User: The target is a thioesterase domain-containing protein: MGLLAGAALVLPSLPAEAKTQQAAMPPNATSPHQADVYLLRGFADIFSTGIDEIGAELQAAGVNAHVQGHAAWRLVLNRIVADQQKNGHLPVVLIGHSLGANAAIYIAEELERRGIAVDYMATFAATGPDPLPGNVRRVVNFYFKQHGWGLPLVPGPRFHGHLENRDFSNAKDVGHFNIEKQRPLQAEVVRDVLAVVNAD

The starting antibody Fv, numbered sequentially along each chain, is: VH: EVQLVQSGAEVKKPGESLKISCKGSGYSSIGSVIGWVRQMPGKGLEWMGIISPELGLSRYSPSFQGQVTISADKSITTAYLQWSSLKASDTAMYYCARLIIINKGALYDLWGQGTLVTVSS VL: DIVMTQTPLSSPVTLGQPASISCRSSQSLELFNGHNQLSWLQQRPGQPPRLLIYEASIRFSGVPDRFSGSGAGTDFTLKISRVEAEDVGVYYCMQTLQIPLTFGGGTKVEIK

Model: All structures and binding effects here are computed predictions that would need confirming by experiment.

User: VH Val33, in CDR-H1, rests against target Phe47 and Phe177. I claim that VH p.Val33Phe and the starting design bind about equally. True or false?

Model: True, they are predicted to bind about equally. The ring keeps both contacts and also reaches target Phe43. This aromatic patch seems to have room for a larger hydrophobic residue without rewarding it, so valine stays.

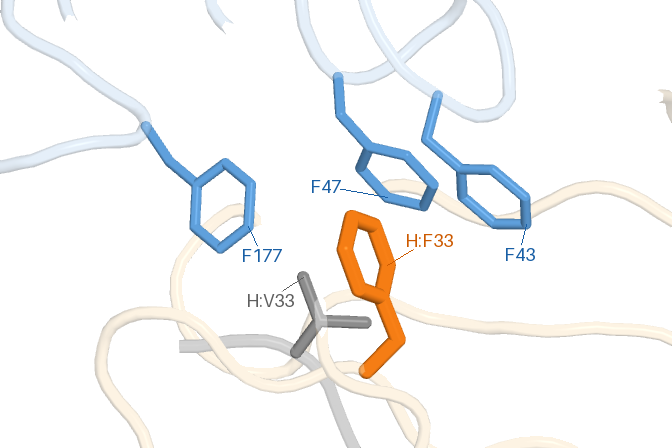
VH p.Val33Phe beside target Phe43, Phe47 and Phe177, with the old side chain gray, the new one orange and target residues blue. The close-ups each come from a single predicted structure, whose polar contacts are dashed; a bond that most other predictions lack is treated as absent in the text.

User: VH Leu99, in CDR-H3, lies against target Phe43. I wonder whether VH p.Leu99His makes a weaker binder.

Model: Yes, it is predicted to be weaker than the start. Histidine still meets target Phe43, but the binding pose moves, and VH Glu54 picks up a hydrogen bond to target Asn178. A polar ring probably suits that phenylalanine less well than leucine does.

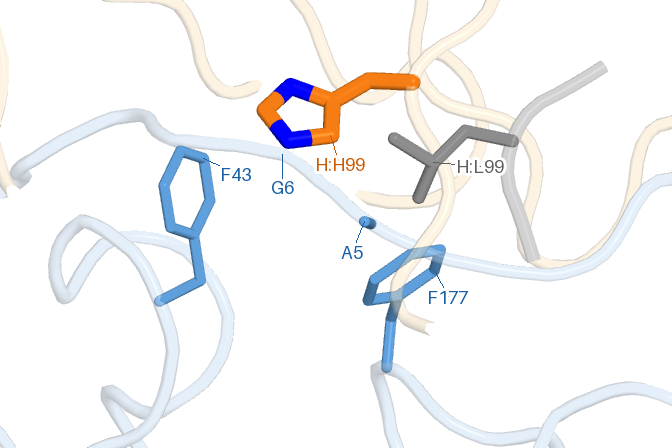
VH p.Leu99His with target residues including Phe43 and Phe177.

User: VH Ile101, in the same loop, touches target Phe43, Leu99 and Phe177. Is VH p.Ile101Gln going to bind worse?

Model: Yes, far worse in the predictions, and the antibody cannot be placed reliably on the target. There are no new contacts to interpret, but putting an amide into that hydrophobic cluster would plausibly strip it of water without supplying hydrogen-bond partners.

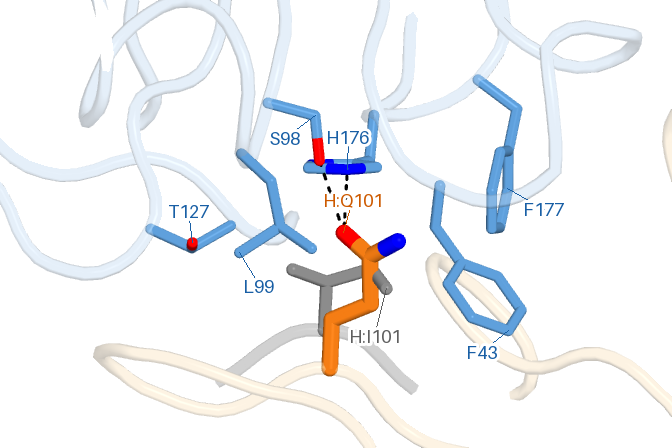
VH p.Ile101Gln among target residues including Phe43, Leu99 and Phe177.

User: VH Asn103, also in CDR-H3, hydrogen-bonds through its backbone to target Asn102 and Thr127. Evaluate the effect of VH p.Asn103Asp on affinity.

Model: There is no discernible effect on predicted affinity. Aspartate keeps those bonds and adds one between its backbone and that of target Gly128. The main chain does the bonding here, which may explain why the charge is tolerated. The start remains the best design so far.

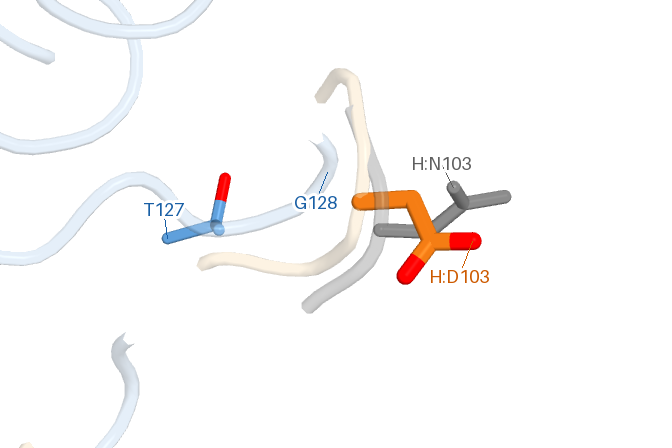
VH p.Asn103Asp next to target Thr127 and Gly128.

User: VH Arg98, at the base of CDR-H3, has no consistent contact with the target. What's the likely effect of VH p.Arg98Phe?

Model: A large loss in binding is predicted, with no dependable model of the complex. Target contacts don't explain this. An arginine here often braces CDR-H3 in antibodies, so the mutation may disturb the loop's shape.

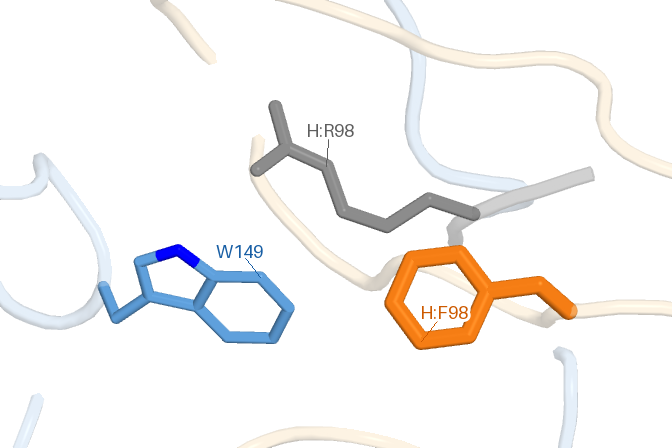
VH p.Arg98Phe shown with target Trp149.

User: Back to VH Asn103 and its backbone bonds to target Asn102 and Thr127. True or false: VH p.Asn103Leu binds about as well as the best design so far.

Model: True, computed binding is about equal. Those bonds persist, the backbone also pairs with the backbones of target Thr127 and Gly128, and VH Glu54 gains a hydrogen bond to target Asn178. In this background the side chain appears to matter little, and asparagine stays.

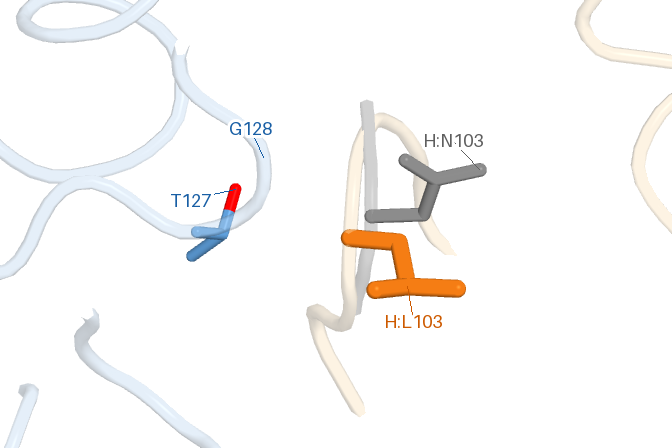
VH p.Asn103Leu next to target Thr127 and Gly128.

User: VH Ile100, in CDR-H3, leans on target Trp149. Can you tell me if VH p.Ile100Pro weakens binding?

Model: Yes, predicted binding is much weaker, and no trustworthy pose emerges. Proline restricts the backbone and removes its amide hydrogen, so it may distort the loop as well as give up isoleucine's fit against the tryptophan.

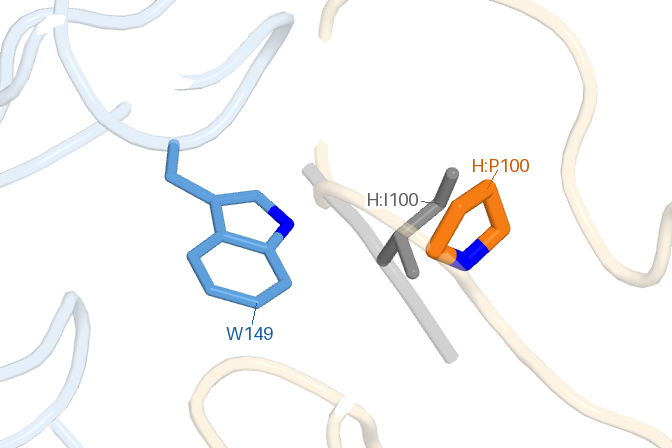
VH p.Ile100Pro shown with target Trp149.

User: VH Gly31, in CDR-H1, only grazes target Trp149 and Phe177. Will VH p.Gly31Asp bind worse?

Model: No, it is predicted to bind far better. Aspartate settles against target Trp149 and hydrogen-bonds to the backbone of target His176. Elsewhere, VH Ile30 now touches target Gly175, and VL Glu30 forms a salt bridge with target Arg74. The side chain probably fills space that glycine left empty and anchors the loop. This becomes the best design so far.

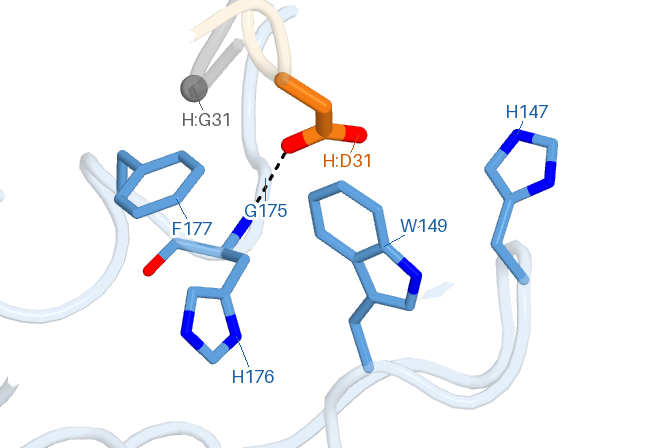
VH p.Gly31Asp with target residues including Trp149, Gly175, His176 and Phe177.

User: In that design, VH Glu54 of CDR-H2 just brushes target Asn178. Evaluate how adding VH p.Glu54Tyr affects affinity.

Model: Predicted affinity increases. Tyrosine lies against target Asn178 and hydrogen-bonds to it, and VH Ile30 now reaches that residue too. The ring likely offers a broader, firmer surface than flexible glutamate. VH p.Gly31Asp/p.Glu54Tyr is now the best design so far.

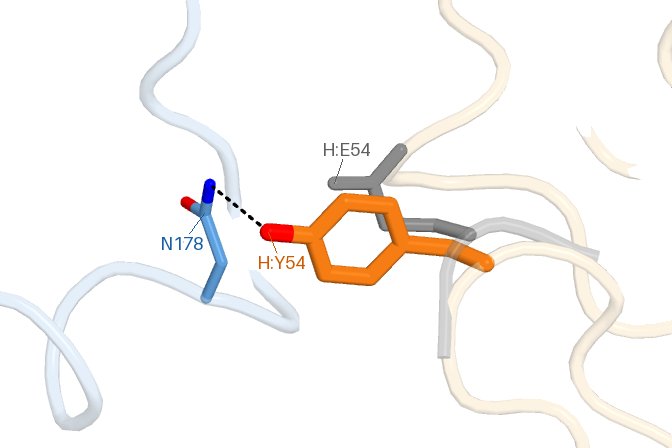
VH p.Glu54Tyr beside target Asn178.

User: VH Lys104, in CDR-H3, touches target Gly128, hydrogen-bonds to its backbone and makes a salt bridge with target Asp130. What is VH p.Lys104Asn likely to do?

Model: No real change in binding is expected. Asparagine keeps the bond to target Gly128 and trades the salt bridge for a hydrogen bond to target Asn102. VH Asp31 gains contact with target Gly175, while VL Glu30 loses its salt bridge and VL Leu31 loses its backbone bonds to target Trp73 and Arg74. The gains and losses may cancel, and lysine stays.

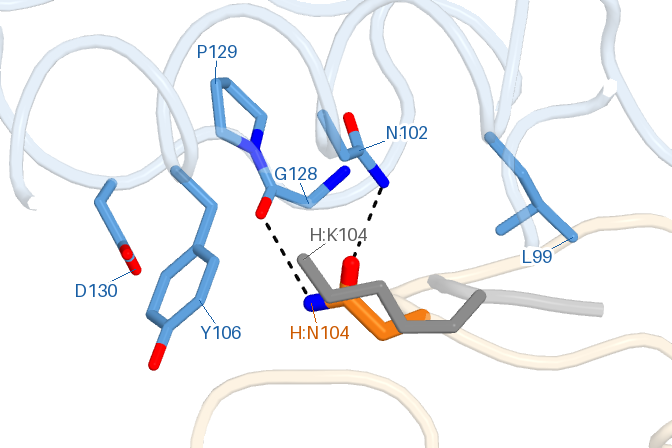
VH p.Lys104Asn with target residues including Asn102, Gly128 and Asp130.

User: VH Asn103 now bonds through its backbone to target Asn102, Thr127 and Gly128. I claim that adding VH p.Asn103Leu to the best design so far leaves binding about equal. True or false?

Model: False, this time it is predicted to bind worse. The backbone bonds survive, so local contacts don't explain the drop. Farther away, VH Ile30 loses target Val174 and Asn178, and VH Asp31 exchanges target Trp149 for Phe177. Leucine may unsettle CDR-H1 contacts that the starting design lacked, which would fit its being neutral there.

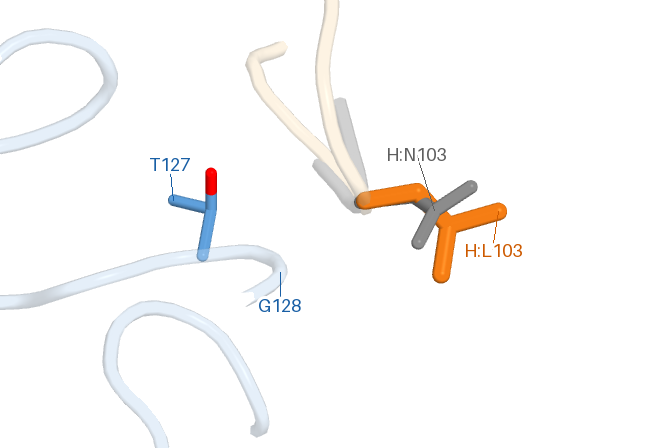
VH p.Asn103Leu shown with target Thr127 and Gly128.

User: VL Ile99, in CDR-L3, sits against target Ala44. I wonder if VL p.Ile99Leu gives a weaker binder.

Model: Not weaker, just equivalent in the predictions. Leucine keeps target Ala44 and also touches target Phe43. Either aliphatic shape seems adequate, and isoleucine is retained.

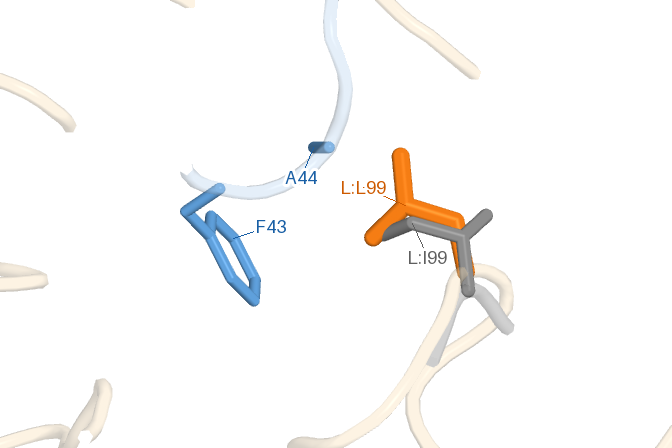
VL p.Ile99Leu beside target Phe43 and Ala44.

User: VH Leu55, in CDR-H2, contacts target Phe47 and Lys181. Is VH p.Leu55Arg going to bind worse?

Model: Yes, modelled binding is worse. Arginine gives up both contacts for a salt bridge with target Glu53, and the antibody shifts. VH Asp31 and Tyr54 gain some packing, but VH Ile30 loses target Asn178, and VL Glu30 and Leu31 lose their bonds to target Arg74. The new charge pair apparently cannot repay the lost hydrophobic fit, so leucine stays.

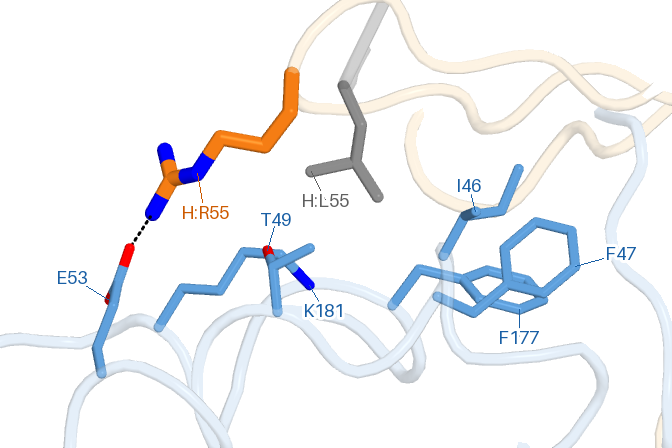
VH p.Leu55Arg with target residues including Phe47, Glu53 and Lys181.

User: VH Arg59, also in CDR-H2, lies along target Ile46. Assess the effect of VH p.Arg59Trp on affinity.

Model: Computed affinity decreases. Tryptophan still touches target Ile46, but VH Leu57 no longer does. VH Tyr54 loses its hydrogen bond to target Asn178 and VH Ile30 loses target Gly175, although VH Asp31 gains contacts from target Gly175 to Phe177. The rigid ring may crowd its neighbours where flexible arginine fits, and it is not kept.

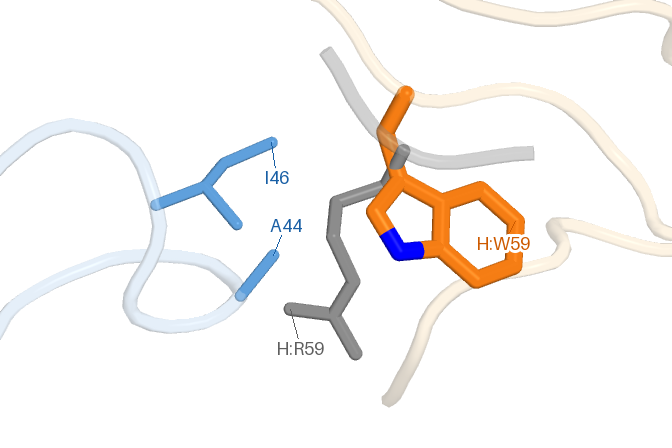
VH p.Arg59Trp beside target Ala44 and Ile46.

User: VL Asn33, in CDR-L1, touches target Trp73 and hydrogen-bonds to target Arg74. What's the likely effect of VL p.Asn33Pro?

Model: A gain in binding is predicted. Proline drops the hydrogen bond and rests against both target Trp73 and Tyr106. Its nonpolar ring probably suits these aromatic faces and may also steady the loop. The mutation is kept.

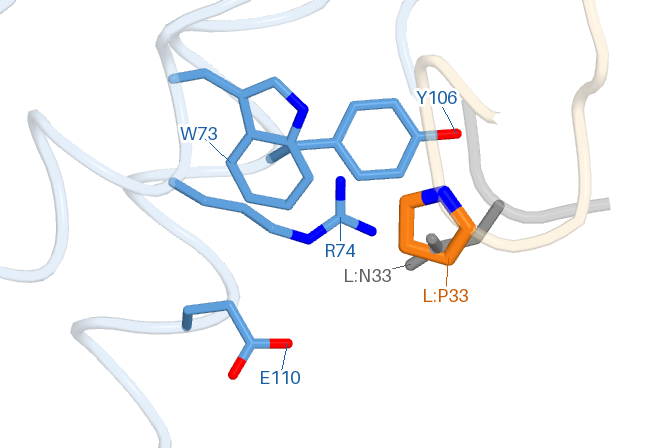
VL p.Asn33Pro with target residues including Trp73, Arg74 and Tyr106.

User: Which design is best overall?

Model: It is VH p.Gly31Asp/p.Glu54Tyr with VL p.Asn33Pro, which has a confidently modelled interface and is predicted to bind far better than the start: VH: EVQLVQSGAEVKKPGESLKISCKGSGYSSIDSVIGWVRQMPGKGLEWMGIISPYLGLSRYSPSFQGQVTISADKSITTAYLQWSSLKASDTAMYYCARLIIINKGALYDLWGQGTLVTVSS VL: DIVMTQTPLSSPVTLGQPASISCRSSQSLELFPGHNQLSWLQQRPGQPPRLLIYEASIRFSGVPDRFSGSGAGTDFTLKISRVEAEDVGVYYCMQTLQIPLTFGGGTKVEIK

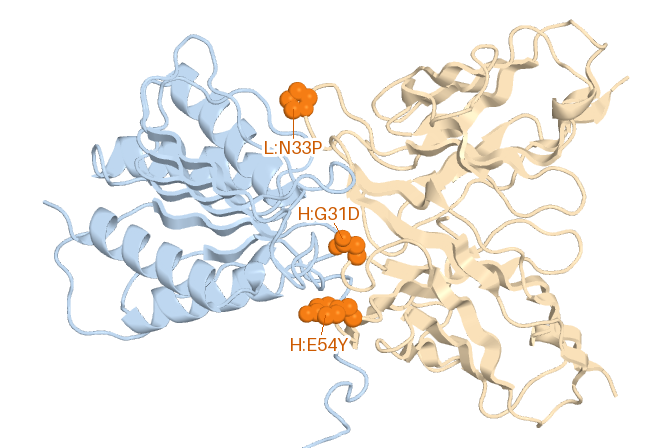
The whole final complex, with the target pale blue, the binder pale orange and the side chains that differ from the start as orange spheres.

User: What does this target want from a binder?

Model: The predictions favor hydrophobic side chains against target Phe43, Phe47 and Phe177, supplied by VH Leu55, Leu99 and especially Ile101, with VH Ile100 on target Trp149. Around that core, they favor aspartate at VH 31 to bond to the backbone of target His176, tyrosine at VH 54 against target Asn178, and proline at VL 33, which joins VL Phe32 on target Trp73 and Tyr106.

There is some latitude at VH 33, VH 104 and VL 99, where the alternatives leave predicted binding about level. VH 103 bonds through its backbone, yet asparagine is preferred over leucine once VH Asp31 and Tyr54 are present.

The predictions argue against polar or charged replacements in the hydrophobic core, tryptophan at VH 59, and mutations that may reshape CDR-H3, such as phenylalanine at VH 98 or proline at VH 100.